# Side-chain substitutions in a minibinder against a putative pterin-4-alpha-carbinolamine dehydratase

Target, a putative pterin-4-alpha-carbinolamine dehydratase: MSTLTVDELVRKKCSPCEGGIPPVPADEARALLTHIEGWKLADDGTRIKRSWTAKNFMAAIDFFNKVAELAEQDGHHPDLHLEGYRNVSIELWTHAIGGLSENDFILAAKINQLPIKIKK

Starting binder: QDEDDVTITLRSEPLGDGTFRATLYLRRGGRRYRYTIYYTAEEEADAYRIFLRLLRRFARRARQ

Co-folded model of the target and the binder:
Amino acid sequence: MSTLTVDELVRKKCSPCEGGIPPVPADEARALLTHIEGWKLADDGTRIKRSWTAKNFMAAIDFFNKVAELAEQDGHHPDLHLEGYRNVSIELWTHAIGGLSENDFILAAKINQLPIKIKK
Amino acid sequence: QDEDDVTITLRSEPLGDGTFRATLYLRRGGRRYRYTIYYTAEEEADAYRIFLRLLRRFARRARQ
């Protein structure tokens, strides 16, 4: 896990995560995140989150639609937040284990490749 | 002028009994909508699709 590069992550496909698999430890998560731009580990270590300021409302909605399409393709579903009509954030976690799995980092790396029009 | 007052939040959390609670919160111009679905891990994809349909309908109305 901690030896994976962003290039390796984006080529992987999320796989079903069943209970009984231990969550990625916080130290390992932090190590992975040093290579996955913009994502921060939550204080309780169970989620990762990235935020963007989209150009406008439609840019934010377009981004959500792209994230949703990716989530459907990979079978892994993030939490979605929009506040102030263009301030977007995405949270990733794995339901089956109540914490972080490799899937969360795979999806974070893939989400970073999605286009979003940003307020400059 | 109040276009800046739009909130969309889809958040899920474990309940500790093998089930989950997801809430979709939608707000625009003083109007507020809250949808809550309880689901198992097997139902996660179906629950997500329901919320996406609601979110997309809300987003279409917000453009009007």

None of these binders was made or assayed; all structures and binding effects are predictions.

## 1. Pro14Phe, Phe20Thr and Tyr48Ser

In the starting binder, Pro14 and Phe20 lay against target Trp93, with Phe20 also reaching His95. Tyr48, on the binder's helix, packed against target Ala68, Ala71, His77 and Pro78.

This mutant was predicted to bind far worse, and the model could not place it reliably. Removing two aromatic rings probably cost packing, although no single substitution could be blamed.

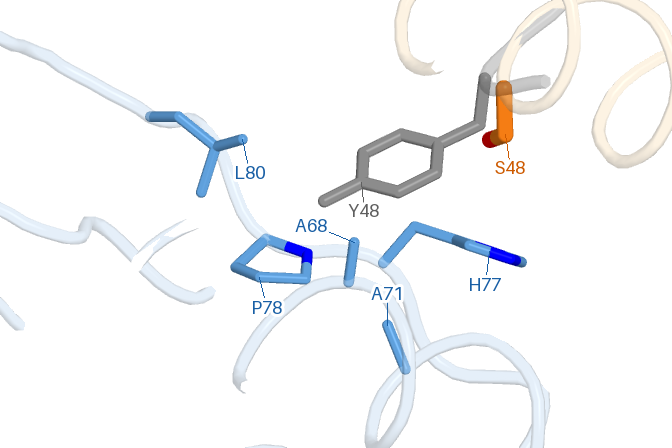
Tyr48Ser overlaid on the parent's pose near target Ala68, Ala71, His77 and Pro78, with the old side chain gray, the new one orange and target residues blue. In every panel, a dashed line is a polar contact in that particular model; the discussion ignores those that don't recur across predictions.

## 2. Tyr48Phe

This substitution removed only the hydroxyl from the binder ring lying against target Ala68, Ala71, His77 and Pro78.

It was predicted to be beneficial, and the mutant became the parent sequence. Phe48 kept the same neighbors, while binder Glu44 gained a hydrogen bond to the backbone of target His77. This largely nonpolar patch apparently had little use for the hydroxyl.

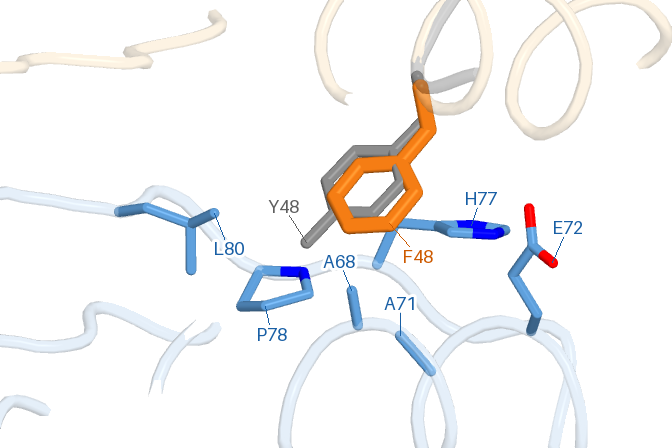
Tyr48Phe beside target Ala68, Ala71, His77 and Pro78.

## 3. Ser12Thr and Thr19Ile

Ser12, on the binder's first strand, hydrogen-bonded to target Arg47, Asp79 and Trp93. Thr19, in a loop, had no consistent partner.

The mutant was inferior by the score and was discarded. Thr12 made backbone hydrogen bonds to target Asp79 and His95, but the side-chain bonds were gone, and Ile19 stayed out of contact. Binder Tyr39 and Glu44 also lost hydrogen bonds, suggesting a disturbed polar network.

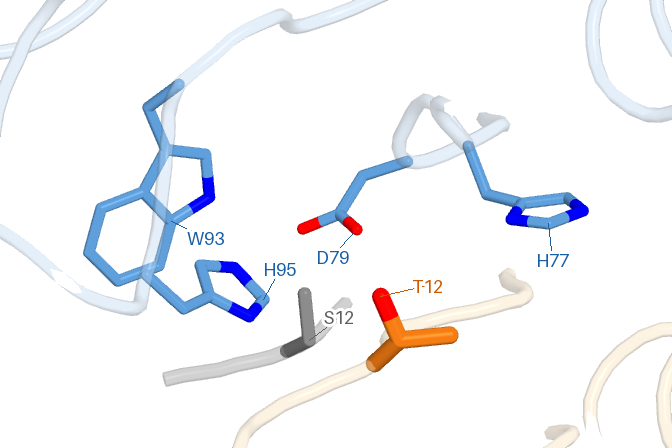
Ser12Thr near target Asp79, Trp93 and His95.

## 4. Tyr39Pro, Glu44Ala and Arg63Lys

Binder Tyr39 hydrogen-bonded to target His95, Glu44 bonded to His77 and packed against both histidines, and Arg63 rested on Met58.

By the model, this mutant was less likely to bind. Lys63 still reached target Met58, but neither Pro39 nor Ala44 held a contact. Losing the histidine interactions was a plausible cause, and proline, lacking a backbone NH, may also have disrupted its strand.

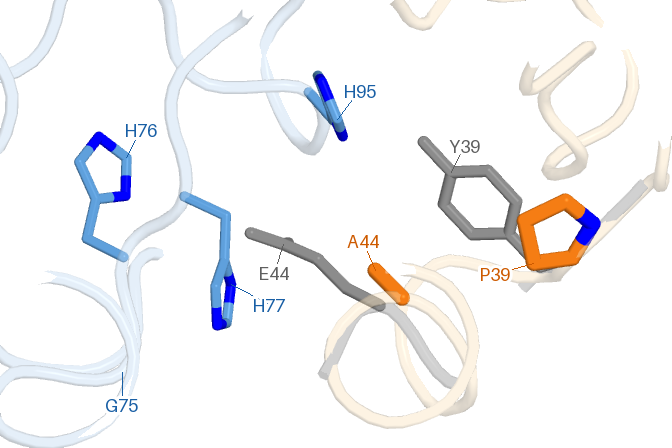
Glu44Ala and Tyr39Pro near target His77 and His95.

## 5. Ala62Met

Ala62, near the end of the binder's helix, touched target Phe57.

Methionine was predicted to be deleterious. It still met Phe57, but distant hydrogen bonds from binder Ser12 and Glu44 disappeared. The long side chain may have nudged the binder out of position.

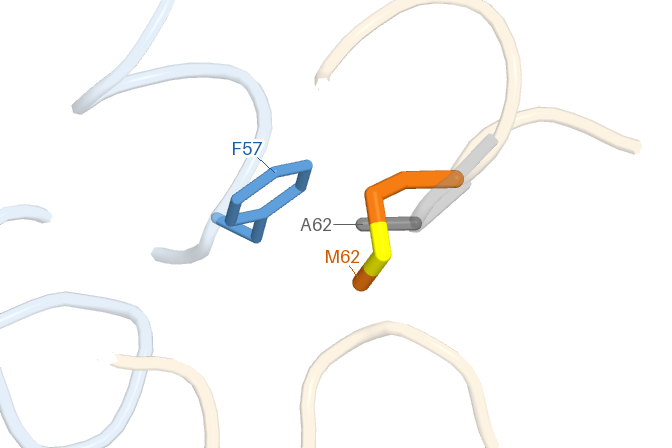
Ala62Met beside target Phe57.

## 6. Leu10Val, Phe48Trp and Leu52Glu

Binder Leu10 paired backbones with target Leu80 and packed against it. Phe48 covered the patch around target Ala71 and His77, and Leu52 touched Ala68.

The combination was far inferior by the score and gave no dependable binding pose. Shorter reach at 10, crowding at 48 or a charge on nonpolar surface at 52 could each have contributed.

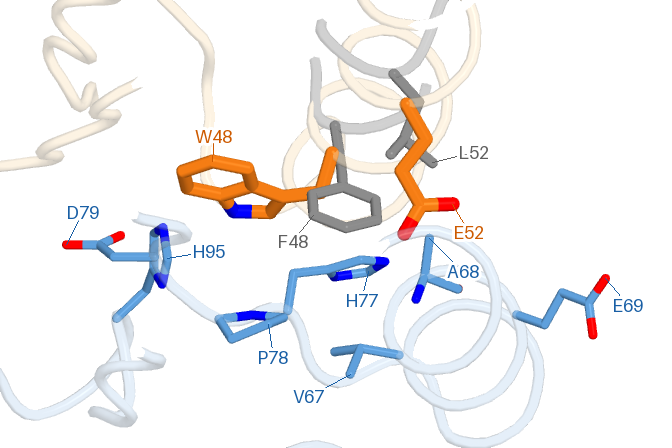
Phe48Trp and Leu52Glu overlaid on the parent's pose near target Ala68, His77 and Pro78.

## 7. Asp4Arg, Ser12Thr and Leu52Tyr

Asp4, in a binder loop, lay against target Tyr85. Ser12 bonded to target Arg47, Asp79 and Trp93, while Leu52 touched Ala68.

The mutant was predicted to bind better and became the parent sequence. Arg4 stayed on target Tyr85, and Thr12 bonded to Asp79 through both backbone and side chain while packing against His95. Tyr52 spread across target Ala68, Ala71, Glu72 and His77. That broader coverage may have helped, but no substitution was isolated. Threonine at 12 had now appeared in mutants with opposite outcomes.

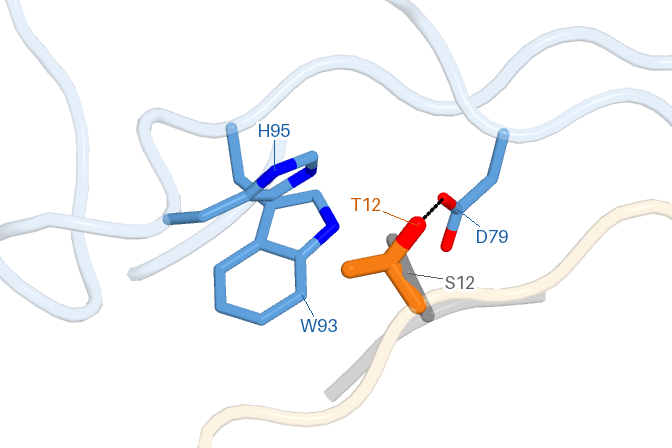
Ser12Thr among target Asp79, Trp93 and His95.

## 8. Thr7Ser

Thr7, on the binder's first strand, only grazed target His81, Leu82 and Glu83.

Serine was predicted to be neutral and was not kept. It packed against target Glu83, which also gained a salt bridge from binder Arg27, so additional contacts did not guarantee a better score.

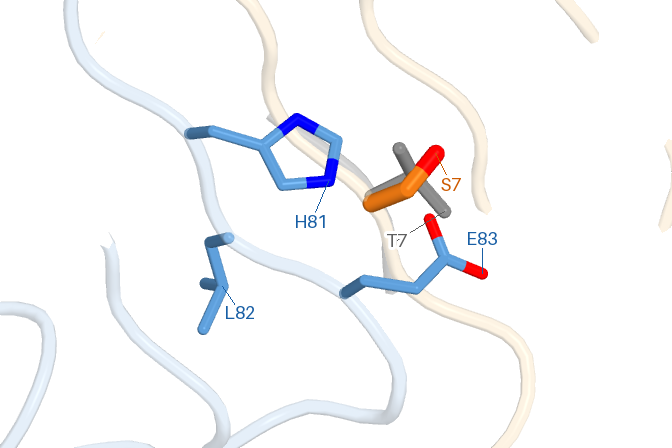
Thr7Ser beside target His81, Leu82 and Glu83.

## 9. Ala59Glu

Ala59, on the binder's helix, packed against target Ile61.

This mutant was predicted to bind worse. Glu59 kept that contact and hydrogen-bonded to target Asn65, but sat close to target Asp62, and binder Arg56 lost its packing on Asn65. Repulsion between the carboxylates probably outweighed the new bond.

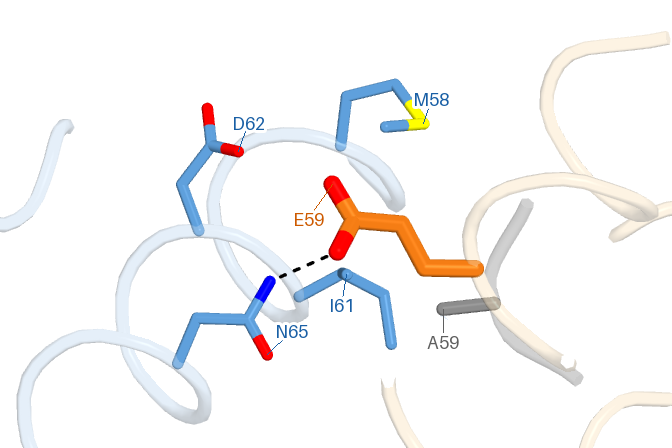
Ala59Glu near target Ile61, Asp62 and Asn65.

## 10. Ala62Val

Here the binder methyl group touching target Phe57 was enlarged to a branched side chain.

The model rated the mutant more likely to bind, and it became the parent sequence. Val62 packed on the same ring, with no changes in contacts elsewhere. Compact valine probably added nonpolar surface where methionine had been too long.

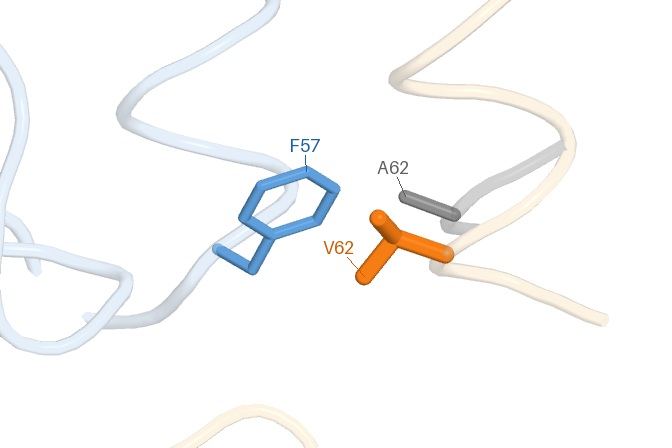
Ala62Val beside target Phe57.

## 11. Glu3Asp, Glu44Thr and Leu55Gly

Binder Glu3 lay against target Tyr85 and Glu44 against His77. Leu55 only brushed target Ile61, Phe64 and Leu80.

Together these substitutions were predicted to be strongly deleterious, leaving the complex without a trustworthy structure. Glycine may have destabilized the binder's helix, and threonine may have fallen short of target His77, but their effects could not be separated.

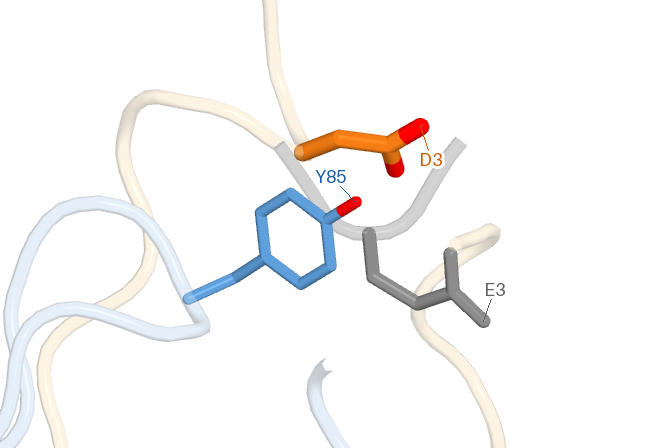
Glu3Asp near target Tyr85.

## 12. Thr7Ser and Thr23Val

Binder Thr7 lightly touched target His81, Leu82 and Glu83, whereas Thr23, on the second strand, had no lasting target contact.

The mutant scored about level with the parent sequence, which was retained. Ser7 again met target Glu83, the salt bridge from binder Arg27 reappeared, and Val23 stayed off the interface. Target His77 exchanged a hydrogen bond with binder Tyr52 for one with Glu44.

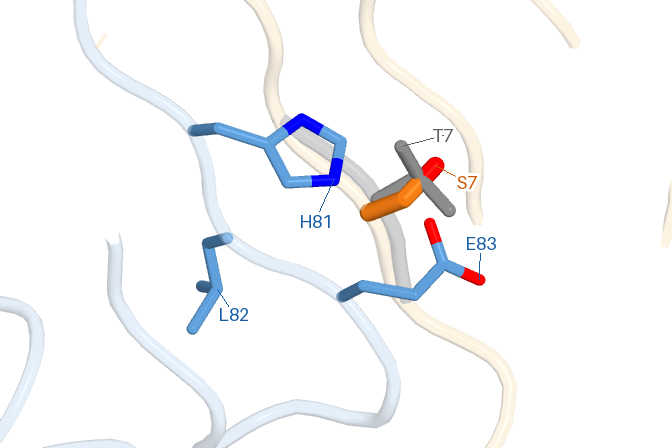
Thr7Ser next to target His81, Leu82 and Glu83.

## 13. Thr7Ser and Thr9His

Binder Thr7 skimmed the target strand from His81 to Glu83, and Thr9 hydrogen-bonded to His81.

This mutant was superior by the score and became the parent sequence. Ser7 touched target Glu83, while His9 packed against and hydrogen-bonded to both His81 and Glu83. Since Ser7 had appeared neutral twice, the gain probably came from histidine, whose larger polar ring could span both partners.

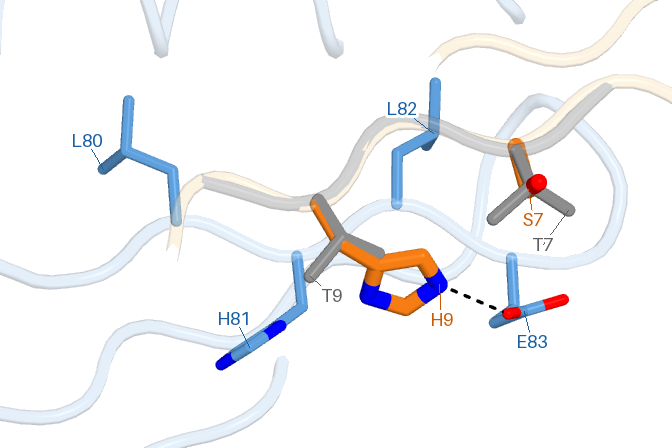
Thr9His and Thr7Ser along target Leu80, His81, Leu82 and Glu83.

## 14. Glu44Asp

Binder Glu44 hydrogen-bonded to target His77 and packed against it.

Shortening it by one methylene made the mutant much less likely to bind, by the model. Asp44 kept the charge but scarcely reached target His77, suggesting that length mattered here. Aspartate's poorer fit in helices may have added to the cost.

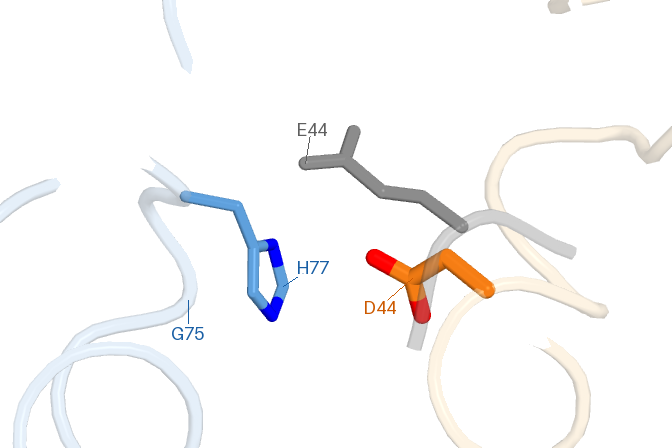
Glu44Asp near target Gly75 and His77.

## 15. Leu10Asn

Binder Leu10 packed against target Leu80, and their backbones were hydrogen-bonded as in a beta sheet.

Asparagine was predicted to be highly deleterious. It bonded to target Asp79 and the backbone of Leu80, but the backbone pairing and leucine packing vanished, as did binder Thr12's bonds to Asp79. The amide apparently could not replace a hydrophobic anchor for the strand.

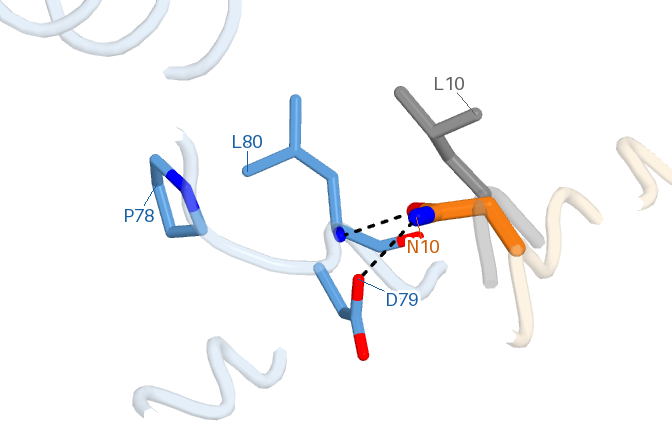
Leu10Asn beside target Pro78, Asp79 and Leu80.

## 16. Tyr39Phe, Glu44Asp and Arg63Leu

Binder Tyr39 no longer had a regular partner, Glu44 bonded to target His77, and Arg63 rested on Met58.

The mutant was predicted to bind far worse and was discarded. Phe39 grazed target His95, Asp44 bonded to His95 instead of His77, and Leu63 covered Phe57 and Met58. Binder Val6 lost its backbone pairing with target Gly84, and Leu10 its packing on Leu80. Asp44 was the likeliest cause, having scored very poorly alone.

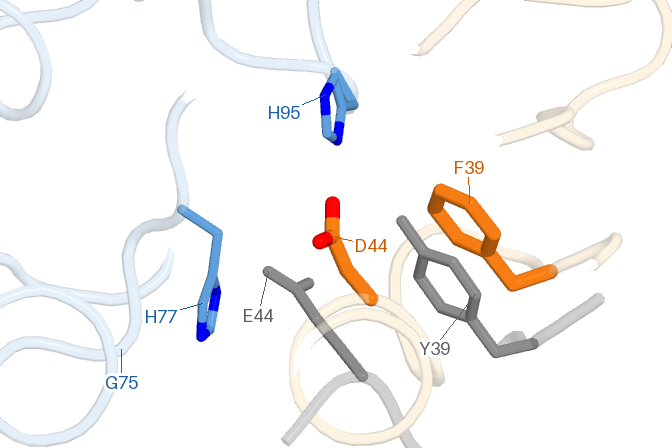
Glu44Asp and Tyr39Phe near target Gly75, His77 and His95.

## The resulting design and the target's preferences

The best design came from mutant 13 and carried Asp4Arg, Thr7Ser, Thr9His, Ser12Thr, Tyr48Phe, Leu52Tyr and Ala62Val. It was predicted to bind far better than the starting binder, with a confidently modelled interface.

Final binder: QDERDVSIHLRTEPLGDGTFRATLYLRRGGRRYRYTIYYTAEEEADAFRIFYRLLRRFARRVRQ

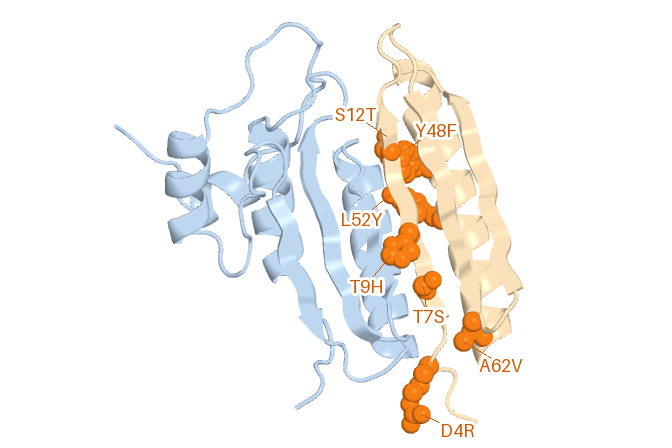
The final complex, with the target pale blue, the binder pale orange and side chains that differ from the start shown as orange spheres.

The predictions favored a binder strand paired with the target's own, using nonpolar Val6, Ile8 and Leu10 against target Tyr85, Leu82 and Leu80, respectively. Its polar positions suited hydrogen-bonding side chains: histidine at 9 for target His81 and Glu83, and a small hydroxyl at 12 for Asp79. Binder Pro14 and Phe20 covered target Trp93 and His95, though neither was varied alone.

Along the binder's helix, the model preferred glutamate at 44 and phenylalanine at 48, both against target His77. It accepted tyrosine at 52 over target Ala68 and Glu72, and favored compact nonpolar residues at 59 and 62, facing Ile61 and Phe57. The predictions argued against a polar amide at binder position 10, a shortened acid at 44, a long side chain at 62, and a negative charge at 59, next to target Asp62.